Q: The target is riboflavin kinase from Candidatus Roizmanbacteria: MRNNFKYRGKVLTGEKAGRTIGFPTVNLSPHLVPKTLTQGVYAARVEYKNKKYMGALYYGPRLVKNEKKAVLEIYIIDFNQEIYGEWISFDIVRFIRGIKNFDSMDLLKKQITIDIADIKKIST

The starting nanobody, numbered sequentially rather than by an antibody scheme, is: QVQLQESGGGLVQPGGSLRLSCIASGRLSNIALVGWFRQVPGKERTFVSGIVLLSGATYYVNSVKGRFTISRDRAKNTVYLQMNSLKPEDTAVYYCAAWDVSLDGFYWGQGTQVTVSS

Folding the sequences together gives this model.
Amino acid sequence: MRNNFKYRGKVLTGEKAGRTIGFPTVNLSPHLVPKTLTQGVYAARVEYKNKKYMGALYYGPRLVKNEKKAVLEIYIIDFNQEIYGEWISFDIVRFIRGIKNFDSMDLLKKQITIDIADIKKIST
Amino acid sequence: QVQLQESGGGLVQPGGSLRLSCIASGRLSNIALVGWFRQVPGKERTFVSGIVLLSGATYYVNSVKGRFTISRDRAKNTVYLQMNSLKPEDTAVYYCAAWDVSLDGFYWGQGTQVTVSS
């Protein structure tokens, strides 16, 4: 596949930058993707400083704040770097699932495990 | 390794409030869920609240819904539990927990005591 990634965006911070290595999610402007994109979880390819990663991309509302405005976040698999304020490139590869509510933490953990496994299979 | 440091516990009267903090550090690359569990002496740890890192989705055991709020500060790698309208039955040691999806296992903090007494 070519080096052209369809999307490029600056990694946003929620507030001020921390001193420690952050969790493996990055926040991006939702305006980077078409507003007609179906909300849900996608497999994504991410490039940062000539290294490529797979990720779980979330496009949808902020469930914590019960807001209707969409957010765009990527959980970058096997990624452990603080890159707020830096640029990344990404492609949306495949729709994985819609936004779900879960009745238990065990069901949620199982779903996340399945999502990550499915995404990793794509990068073979 | 992942290290979790809790703070914010203490003694409070019924109806009172406390805010627990959990600062995460170390190798967080496989952490997908962070939350709080609590333990009463002689009983197993039980789930209280959790937050999914990718979507910000929050989960609560029924007994704390509407009283407790989990939140996070990405810049500080910190997860909070705001506990309002505390009851004596909320008395427990509260543990921060981080779920590593690749190991299918939790990392745990050392716990912080919350005591609600009239």

Every structure and binding outcome here comes from computation, not experiment.

What happens when the nanobody's CDR1 changes serine 29 to alanine and asparagine 30 to glycine?

A: This variant outperforms the start in silico and becomes the working design. Ala29 gives up a backbone hydrogen bond to target Tyr75, but stays against target Asn80 and adds Asp78. Gly30 keeps its own backbone bond to Tyr75, which needs no side chain. Smaller residues may let the loop settle more comfortably.

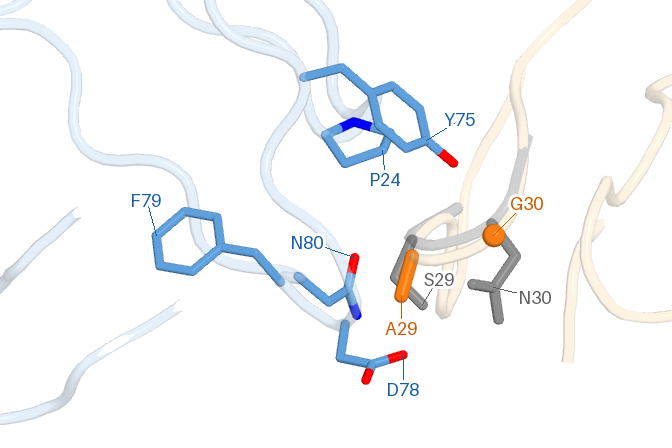
Serine 29 to alanine and asparagine 30 to glycine near target Tyr75, Asp78 and Asn80, with old side chains gray, new ones orange and target residues blue. Throughout, dashed lines are the polar contacts of just the one model drawn; the text follows the consensus of the predictions, so the two can differ.

Q: What about glycine 56 to arginine in CDR2, with tryptophan 99 to tyrosine in CDR3?

A: The pair is predicted to be strongly deleterious, and no reliable binding arrangement emerges. Gly56 only grazes target Leu63 and Val64, while Trp99 lies against Lys109 and Ile112 on a target helix. Arginine may crowd its site, or tyrosine may cover the helix less well.

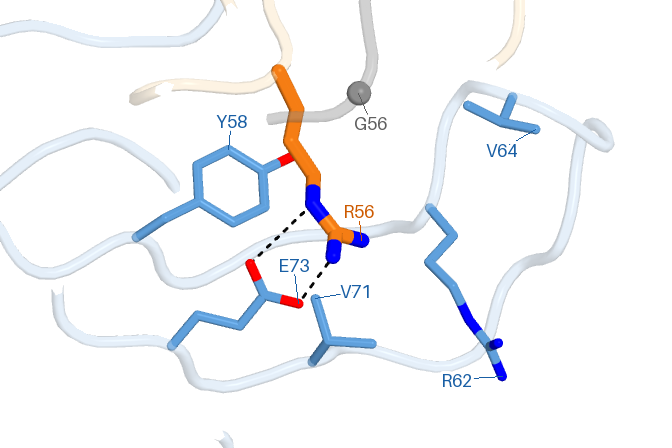
Glycine 56 to arginine near target Tyr58, Arg62, Val64 and Glu73.

Q: And serine 55 to arginine with tyrosine 59 to histidine, both in CDR2?

A: These come out behind in the prediction. Arg55 keeps serine's contacts with target Tyr58 and Leu63, trading a backbone bond to Leu63 for hydrogen bonds to Glu73, Lys100 and Asn101. His59 retains tyrosine's contacts with target Phe102 and Leu108. The contacts do not explain the decline, but extra hydrogen bonds evidently guarantee nothing.

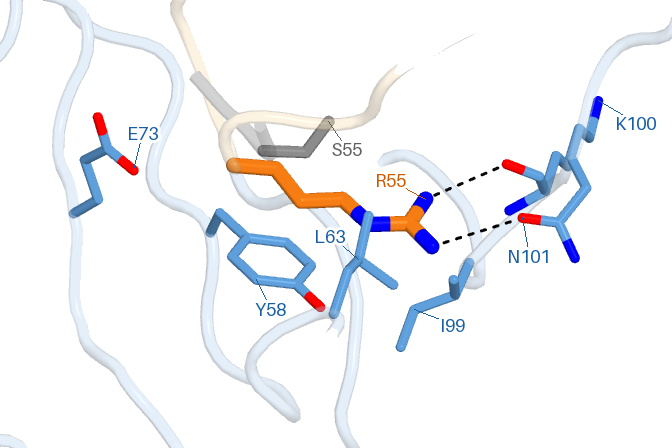
Serine 55 to arginine near target Tyr58, Leu63, Lys100 and Asn101.

Q: How does a variant fare with glycine 30 to proline, leucine 54 to tyrosine and tyrosine 59 to aspartate?

A: It underperforms badly in silico, with no dependable model of the complex. Each replacement carries a risk. Proline constrains a backbone that bonds to target Tyr75. Tyrosine enlarges a residue already nestled among target Ala56, Tyr58 and Tyr75. Aspartate brings charge beside the target's hydrophobic Phe102 and Leu108.

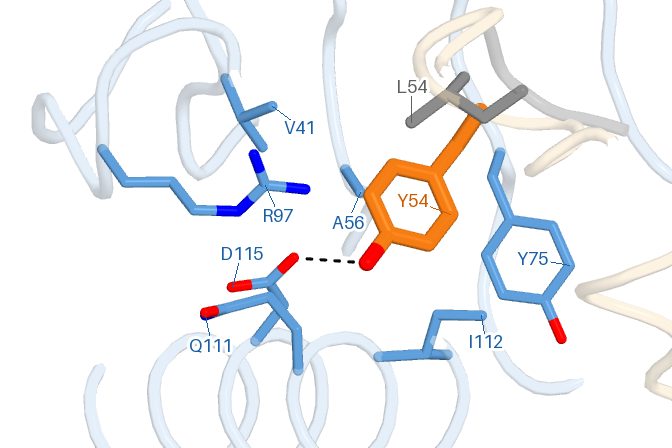
Leucine 54 to tyrosine near target Val41, Ala56, Tyr75 and Ile112.

Q: What of leucine 33 to isoleucine in CDR1 and valine 52 to serine in CDR2?

A: Together they are predicted to stabilize the complex, and both enter the working design. Leu33 meets target Met105 and Leu108, whereas Ile33 also reaches Lys109 and Ile112. Ser52 only brushes Leu108, which valine rests against. Isoleucine's branching may fit the helix better, with serine making room, though neither is tested alone.

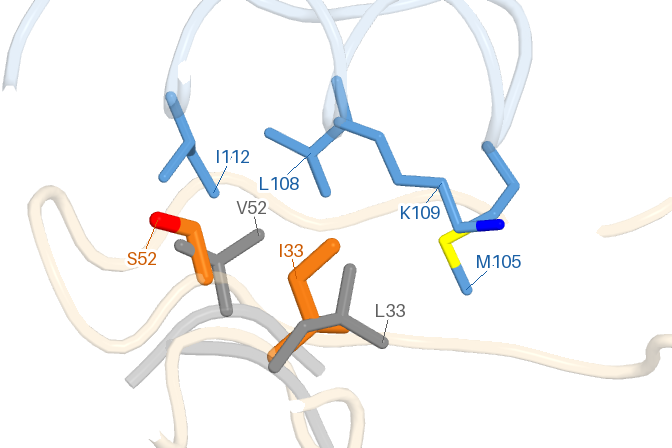
Leucine 33 to isoleucine and valine 52 to serine beside target Met105, Leu108, Lys109 and Ile112.

Q: Suppose CDR1 takes alanine 32 to methionine, and CDR2 serine 55 to lysine?

A: That variant falls far behind in the prediction. Met32 adds target Tyr75 to alanine's contact with Ile112, but the nanobody's Ile31 loses its backbone bond to Tyr75. Lys55 keeps serine's contact with target Tyr58 and gains Leu63, yet sits near the target's positive Arg97. Repulsion and a disturbed CDR1 may both contribute.

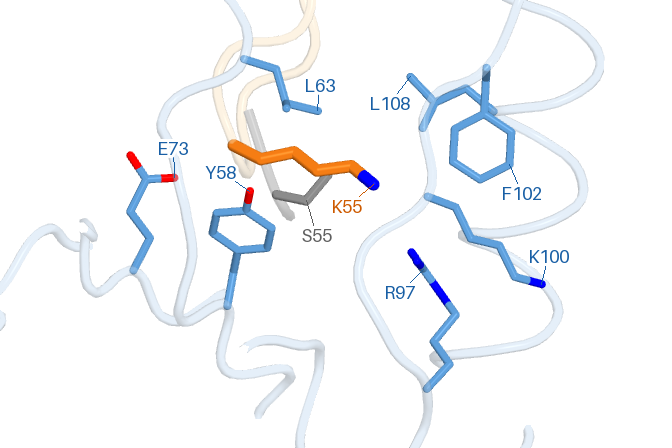
Serine 55 to lysine near target Tyr58, Leu63 and Arg97.

Q: What if CDR1 gets arginine 27 to tyrosine, leucine 28 to tyrosine and isoleucine 31 to phenylalanine?

A: The set is predicted to be highly deleterious, leaving the nanobody's placement uncertain. In the working design, Arg27 touches target Asn80, while Leu28 and Ile31 both lie against target Phe23. Aliphatic side chains suit that ring, and bulkier aromatics may not fit around it.

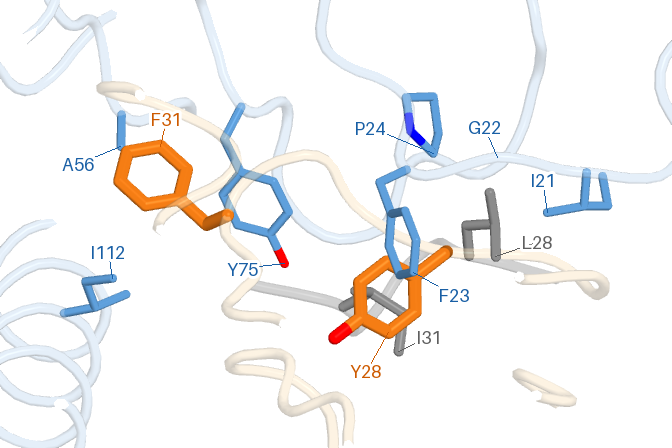
Leucine 28 to tyrosine and isoleucine 31 to phenylalanine near target Gly22, Phe23 and Tyr75.

Q: And leucine 28 to tyrosine with isoleucine 31 to tryptophan and isoleucine 33 to leucine?

A: This also underperforms by a wide margin in silico, without a trustworthy bound structure. Large rings again replace two partners of target Phe23, and position 33 reverts to a residue that earlier reached less of the target helix. Crowding around Phe23 is a plausible shared cause.

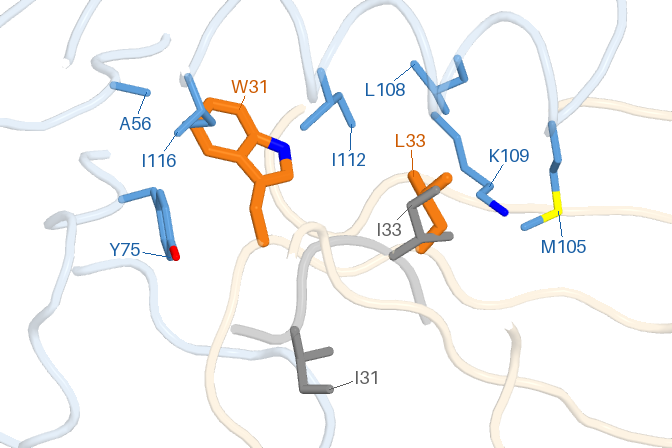
Isoleucine 33 to leucine and isoleucine 31 to tryptophan near target Tyr75, Leu108 and Ile112.

Q: How about serine 52 to alanine, serine 55 to glycine and alanine 57 to glycine in CDR2?

A: The trio comes out ahead in the prediction and joins the working design. Ala52, like serine, only skims target Leu108 and Ile112. Position 55 eases off target Tyr58, and position 57 leaves target Phe102, so both glycines touch the surface lightly. Meanwhile, framework Phe37 and Phe47 gain contacts with target Met105 and Ser104, respectively. A slimmer, more flexible loop may help the rest of the nanobody seat itself.

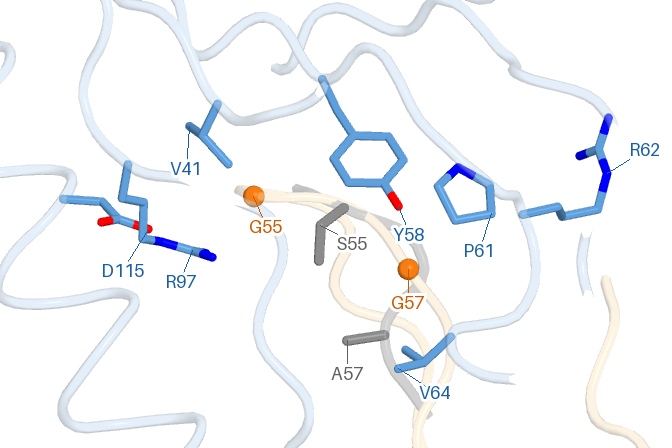
Serine 55 to glycine and alanine 57 to glycine near target Tyr58, Arg62, Val64 and Arg97.

Q: What follows from glycine 26 to serine, glycine 56 to phenylalanine and tryptophan 99 to aspartate?

A: They are predicted to destabilize the complex severely, and no convincing docked model results. Gly26 and Gly56 sit lightly by target Ile21 and Tyr58, respectively, perhaps where side chains cannot fit. Aspartate also removes tryptophan's broad nonpolar face from target Lys109 and Ile112.

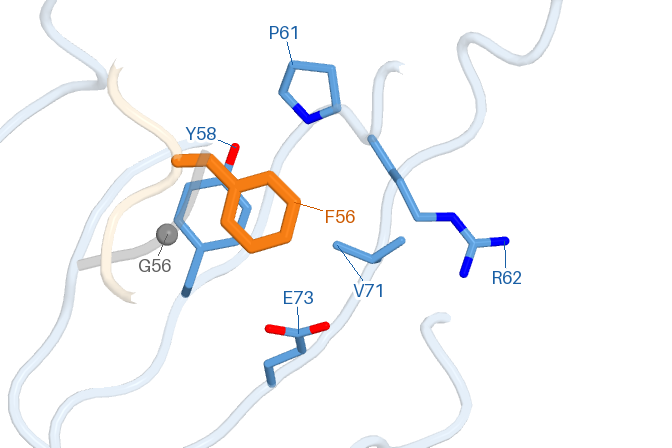
Glycine 56 to phenylalanine near target Tyr58, Pro61 and Arg62.

Q: Consider leucine 53 to alanine in CDR2, with valine 101 to serine in CDR3.

A: The prediction puts this variant well behind. Ala53 still meets target Phe23 and Tyr75 and adds a backbone bond to Thr25, while Ser101 retains little of valine's contact with target Ile116. Both replacements remove nonpolar surface, so poorer hydrophobic burial is a likely cost.

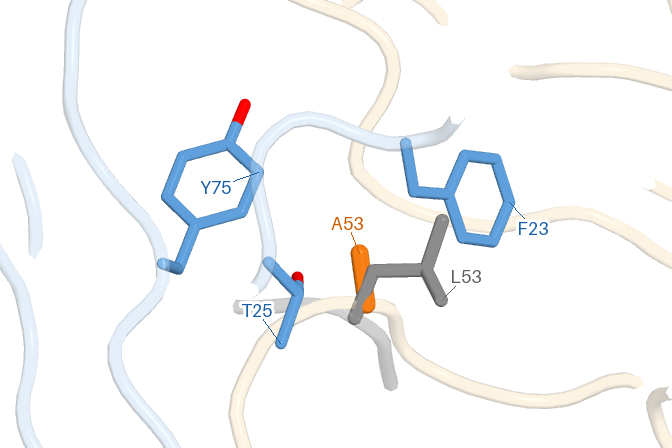
Leucine 53 to alanine beside target Phe23, Thr25 and Tyr75.

Q: What about leucine 54 to phenylalanine with tryptophan 99 to tyrosine?

A: In silico, they underperform markedly. Phe54 keeps leucine's contacts with target Ala56, Tyr75, Ile112 and Ile116, and adds Val41 and Asp115. Tyr99 holds target Lys109 but loses Ile112, and framework Asn62 loses its hydrogen bond to target Asp103. Either the ring at 54 is too bulky, or the losses may outweigh its gains.

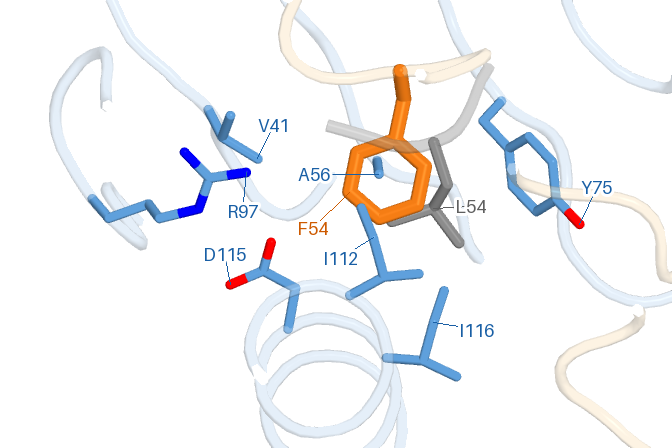
Leucine 54 to phenylalanine among target Val41, Ala56, Tyr75, Ile112 and Ile116.

Q: And alanine 52 to leucine with valine 101 to leucine?

A: A strongly deleterious effect is predicted. Leu52 presses against target Leu108 and Ile112, which alanine only skims, and Leu101 meets target Ile116 as valine does. Framework Arg72 gains a salt bridge to target Glu73, while framework Asn62 loses its bond to target Asp103. These contacts leave so large a decline unexplained.

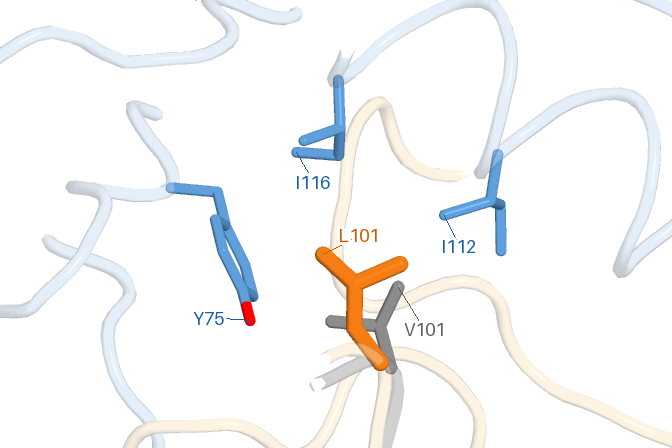
Valine 101 to leucine near target Tyr75, Ile112 and Ile116.

Q: How do leucine 53 to methionine and glycine 55 to serine fare?

A: They come out far behind in the prediction, and the nanobody shifts. Met53 keeps target Phe23 but trades Tyr75 for Gly22. Ser55 makes backbone bonds to target Leu63 and Glu73 that glycine lacks. However, the nanobody's Leu54 loses target Ile112 and Ile116, suggesting that the new bonds do not repay the lost hydrophobic contact.

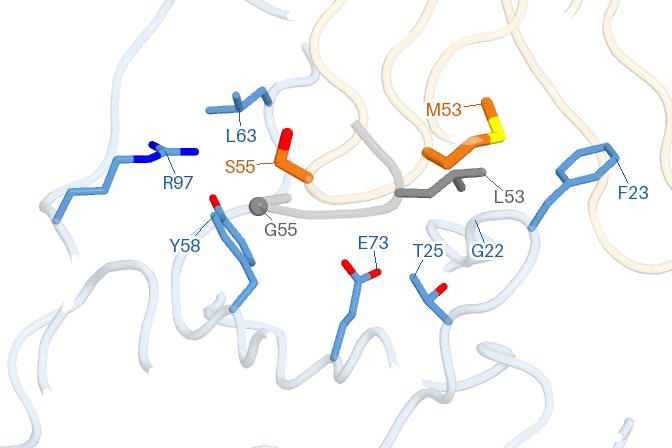
Leucine 53 to methionine and glycine 55 to serine near target Phe23, Tyr58, Leu63 and Glu73.

Q: What about isoleucine 33 to tyrosine, glycine 55 to phenylalanine and tyrosine 59 to methionine?

A: This combination is predicted to destabilize the complex greatly. Tyr33 loses target Lys109 and Ile112. Phe55 reaches target Val41, Ala56 and Ile112, much of it ground that the nanobody's Leu54 covers in the working design. Met59 leaves target Asn101 and Leu108 for Asp103, Ser104 and Met105. The added bulk may displace well-fitting contacts.

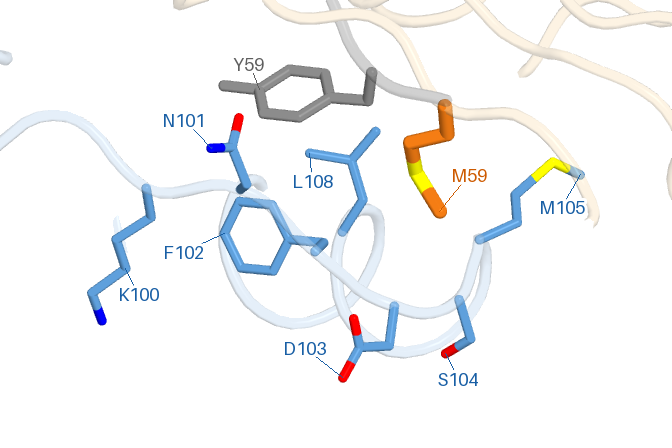
Tyrosine 59 to methionine near target Phe102, Met105 and Leu108.

Q: And leucine 53 to tyrosine with glycine 57 to isoleucine?

A: The variant underperforms in silico. Tyr53 keeps target Phe23 and Tyr75, adding Ile112 and hydrogen bonds to Thr25 and Asp115. Ile57 swaps glycine's light contacts for target Leu63. But the nanobody moves, separating its Ala24 from target Phe23 and its Leu54 from target Ile112, which may cancel those gains.

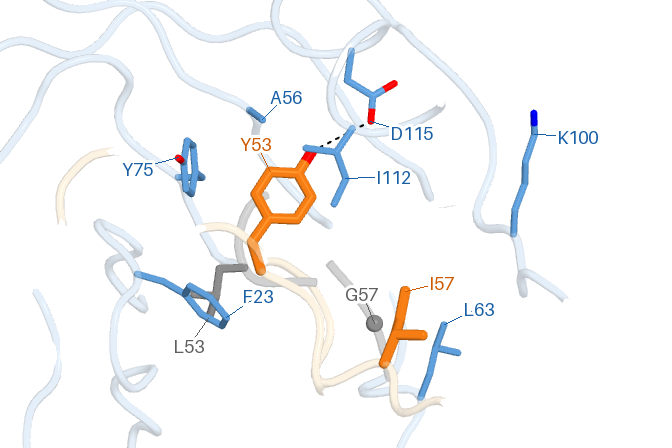
Leucine 53 to tyrosine and glycine 57 to isoleucine near target Phe23, Leu63, Tyr75 and Asp115.

Q: What does valine 34 to isoleucine in CDR1 do, alongside leucine 53 to proline?

A: The pairing is predicted to be deleterious. Ile34 touches target Phe23 as valine does, while Pro53 leaves target Tyr75 for Ile21, Thr25 and Glu73. The nanobody shifts, and its Ala24 and Leu28 both lose Phe23. Proline may reshape CDR2 enough to loosen that cluster.

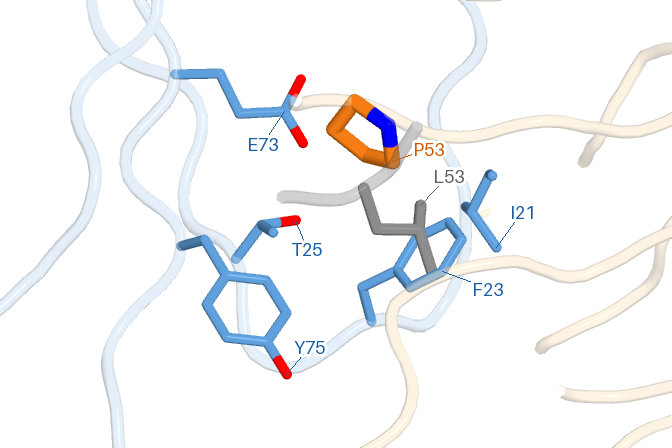
Leucine 53 to proline near target Ile21, Phe23, Thr25 and Glu73.

Q: And threonine 58 to phenylalanine in CDR2, with tryptophan 99 to glutamine?

A: These trail far behind in the prediction, with no credible binding geometry. The nanobody's Thr58 rests against target Leu63, where a ring may be too large. Polar glutamine probably cannot match tryptophan's coverage of target Lys109 and Ile112.

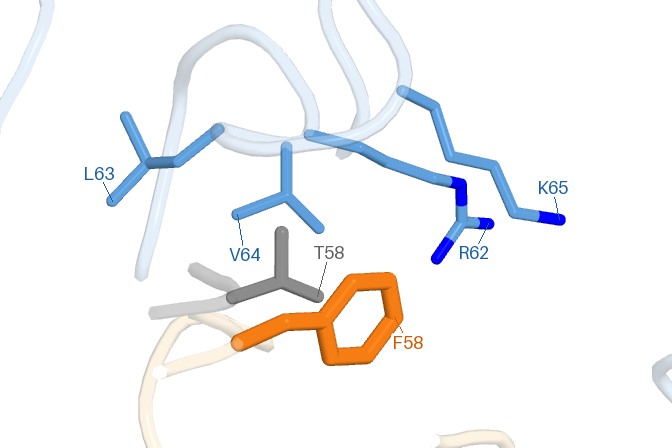
Threonine 58 to phenylalanine near target Arg62, Leu63 and Val64.

Q: Which design is best overall?

A: The working design with Ala29, Gly30, Ile33, Ala52, Gly55 and Gly57 comes out far ahead of the start in the prediction, with a confidently modelled interface.

Its sequence is: QVQLQESGGGLVQPGGSLRLSCIASGRLAGIAIVGWFRQVPGKERTFVSGIALLGGGTYYVNSVKGRFTISRDRAKNTVYLQMNSLKPEDTAVYYCAAWDVSLDGFYWGQGTQVTVSS

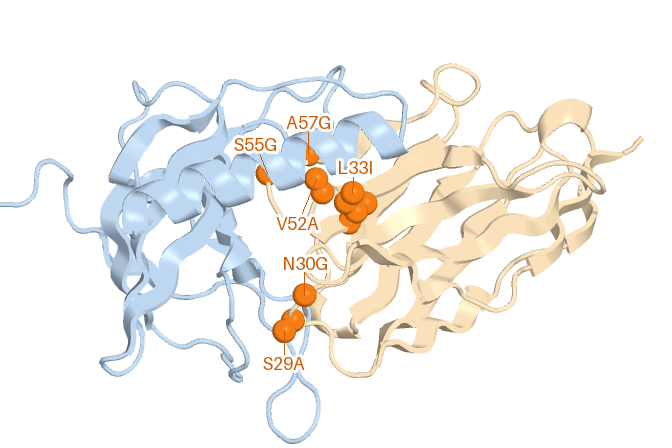
The whole final complex, with the target pale blue, the nanobody pale orange and side chains that differ from the start as orange spheres.

Q: What does this target want from a binder?

A: The predictions favor fitted hydrophobic contact in two regions. Target Phe23 is surrounded by the nanobody's aliphatic Ala24, Leu28, Ile31, Val34 and Leu53. The target helix from Met105 to Ile116 takes Ile33, Leu54 and Val101, along with aromatic Phe37, Phe47, Tyr59, Trp99 and Phe106. Polar support comes from nanobody Ile31's backbone bond to target Tyr75, and from framework Asn62, Arg72 and Arg74 pairing with target Asp103, Thr25 and Glu73, respectively.

They also favor small residues at nanobody positions 29, 30 and 52, and glycines at 55 through 57. They disfavor aromatics at 28, 31 and 54, bulk or positive charge at 55, and replacing Leu53 or Trp99. Since replacements always come in groups, these preferences are inferences from combinations.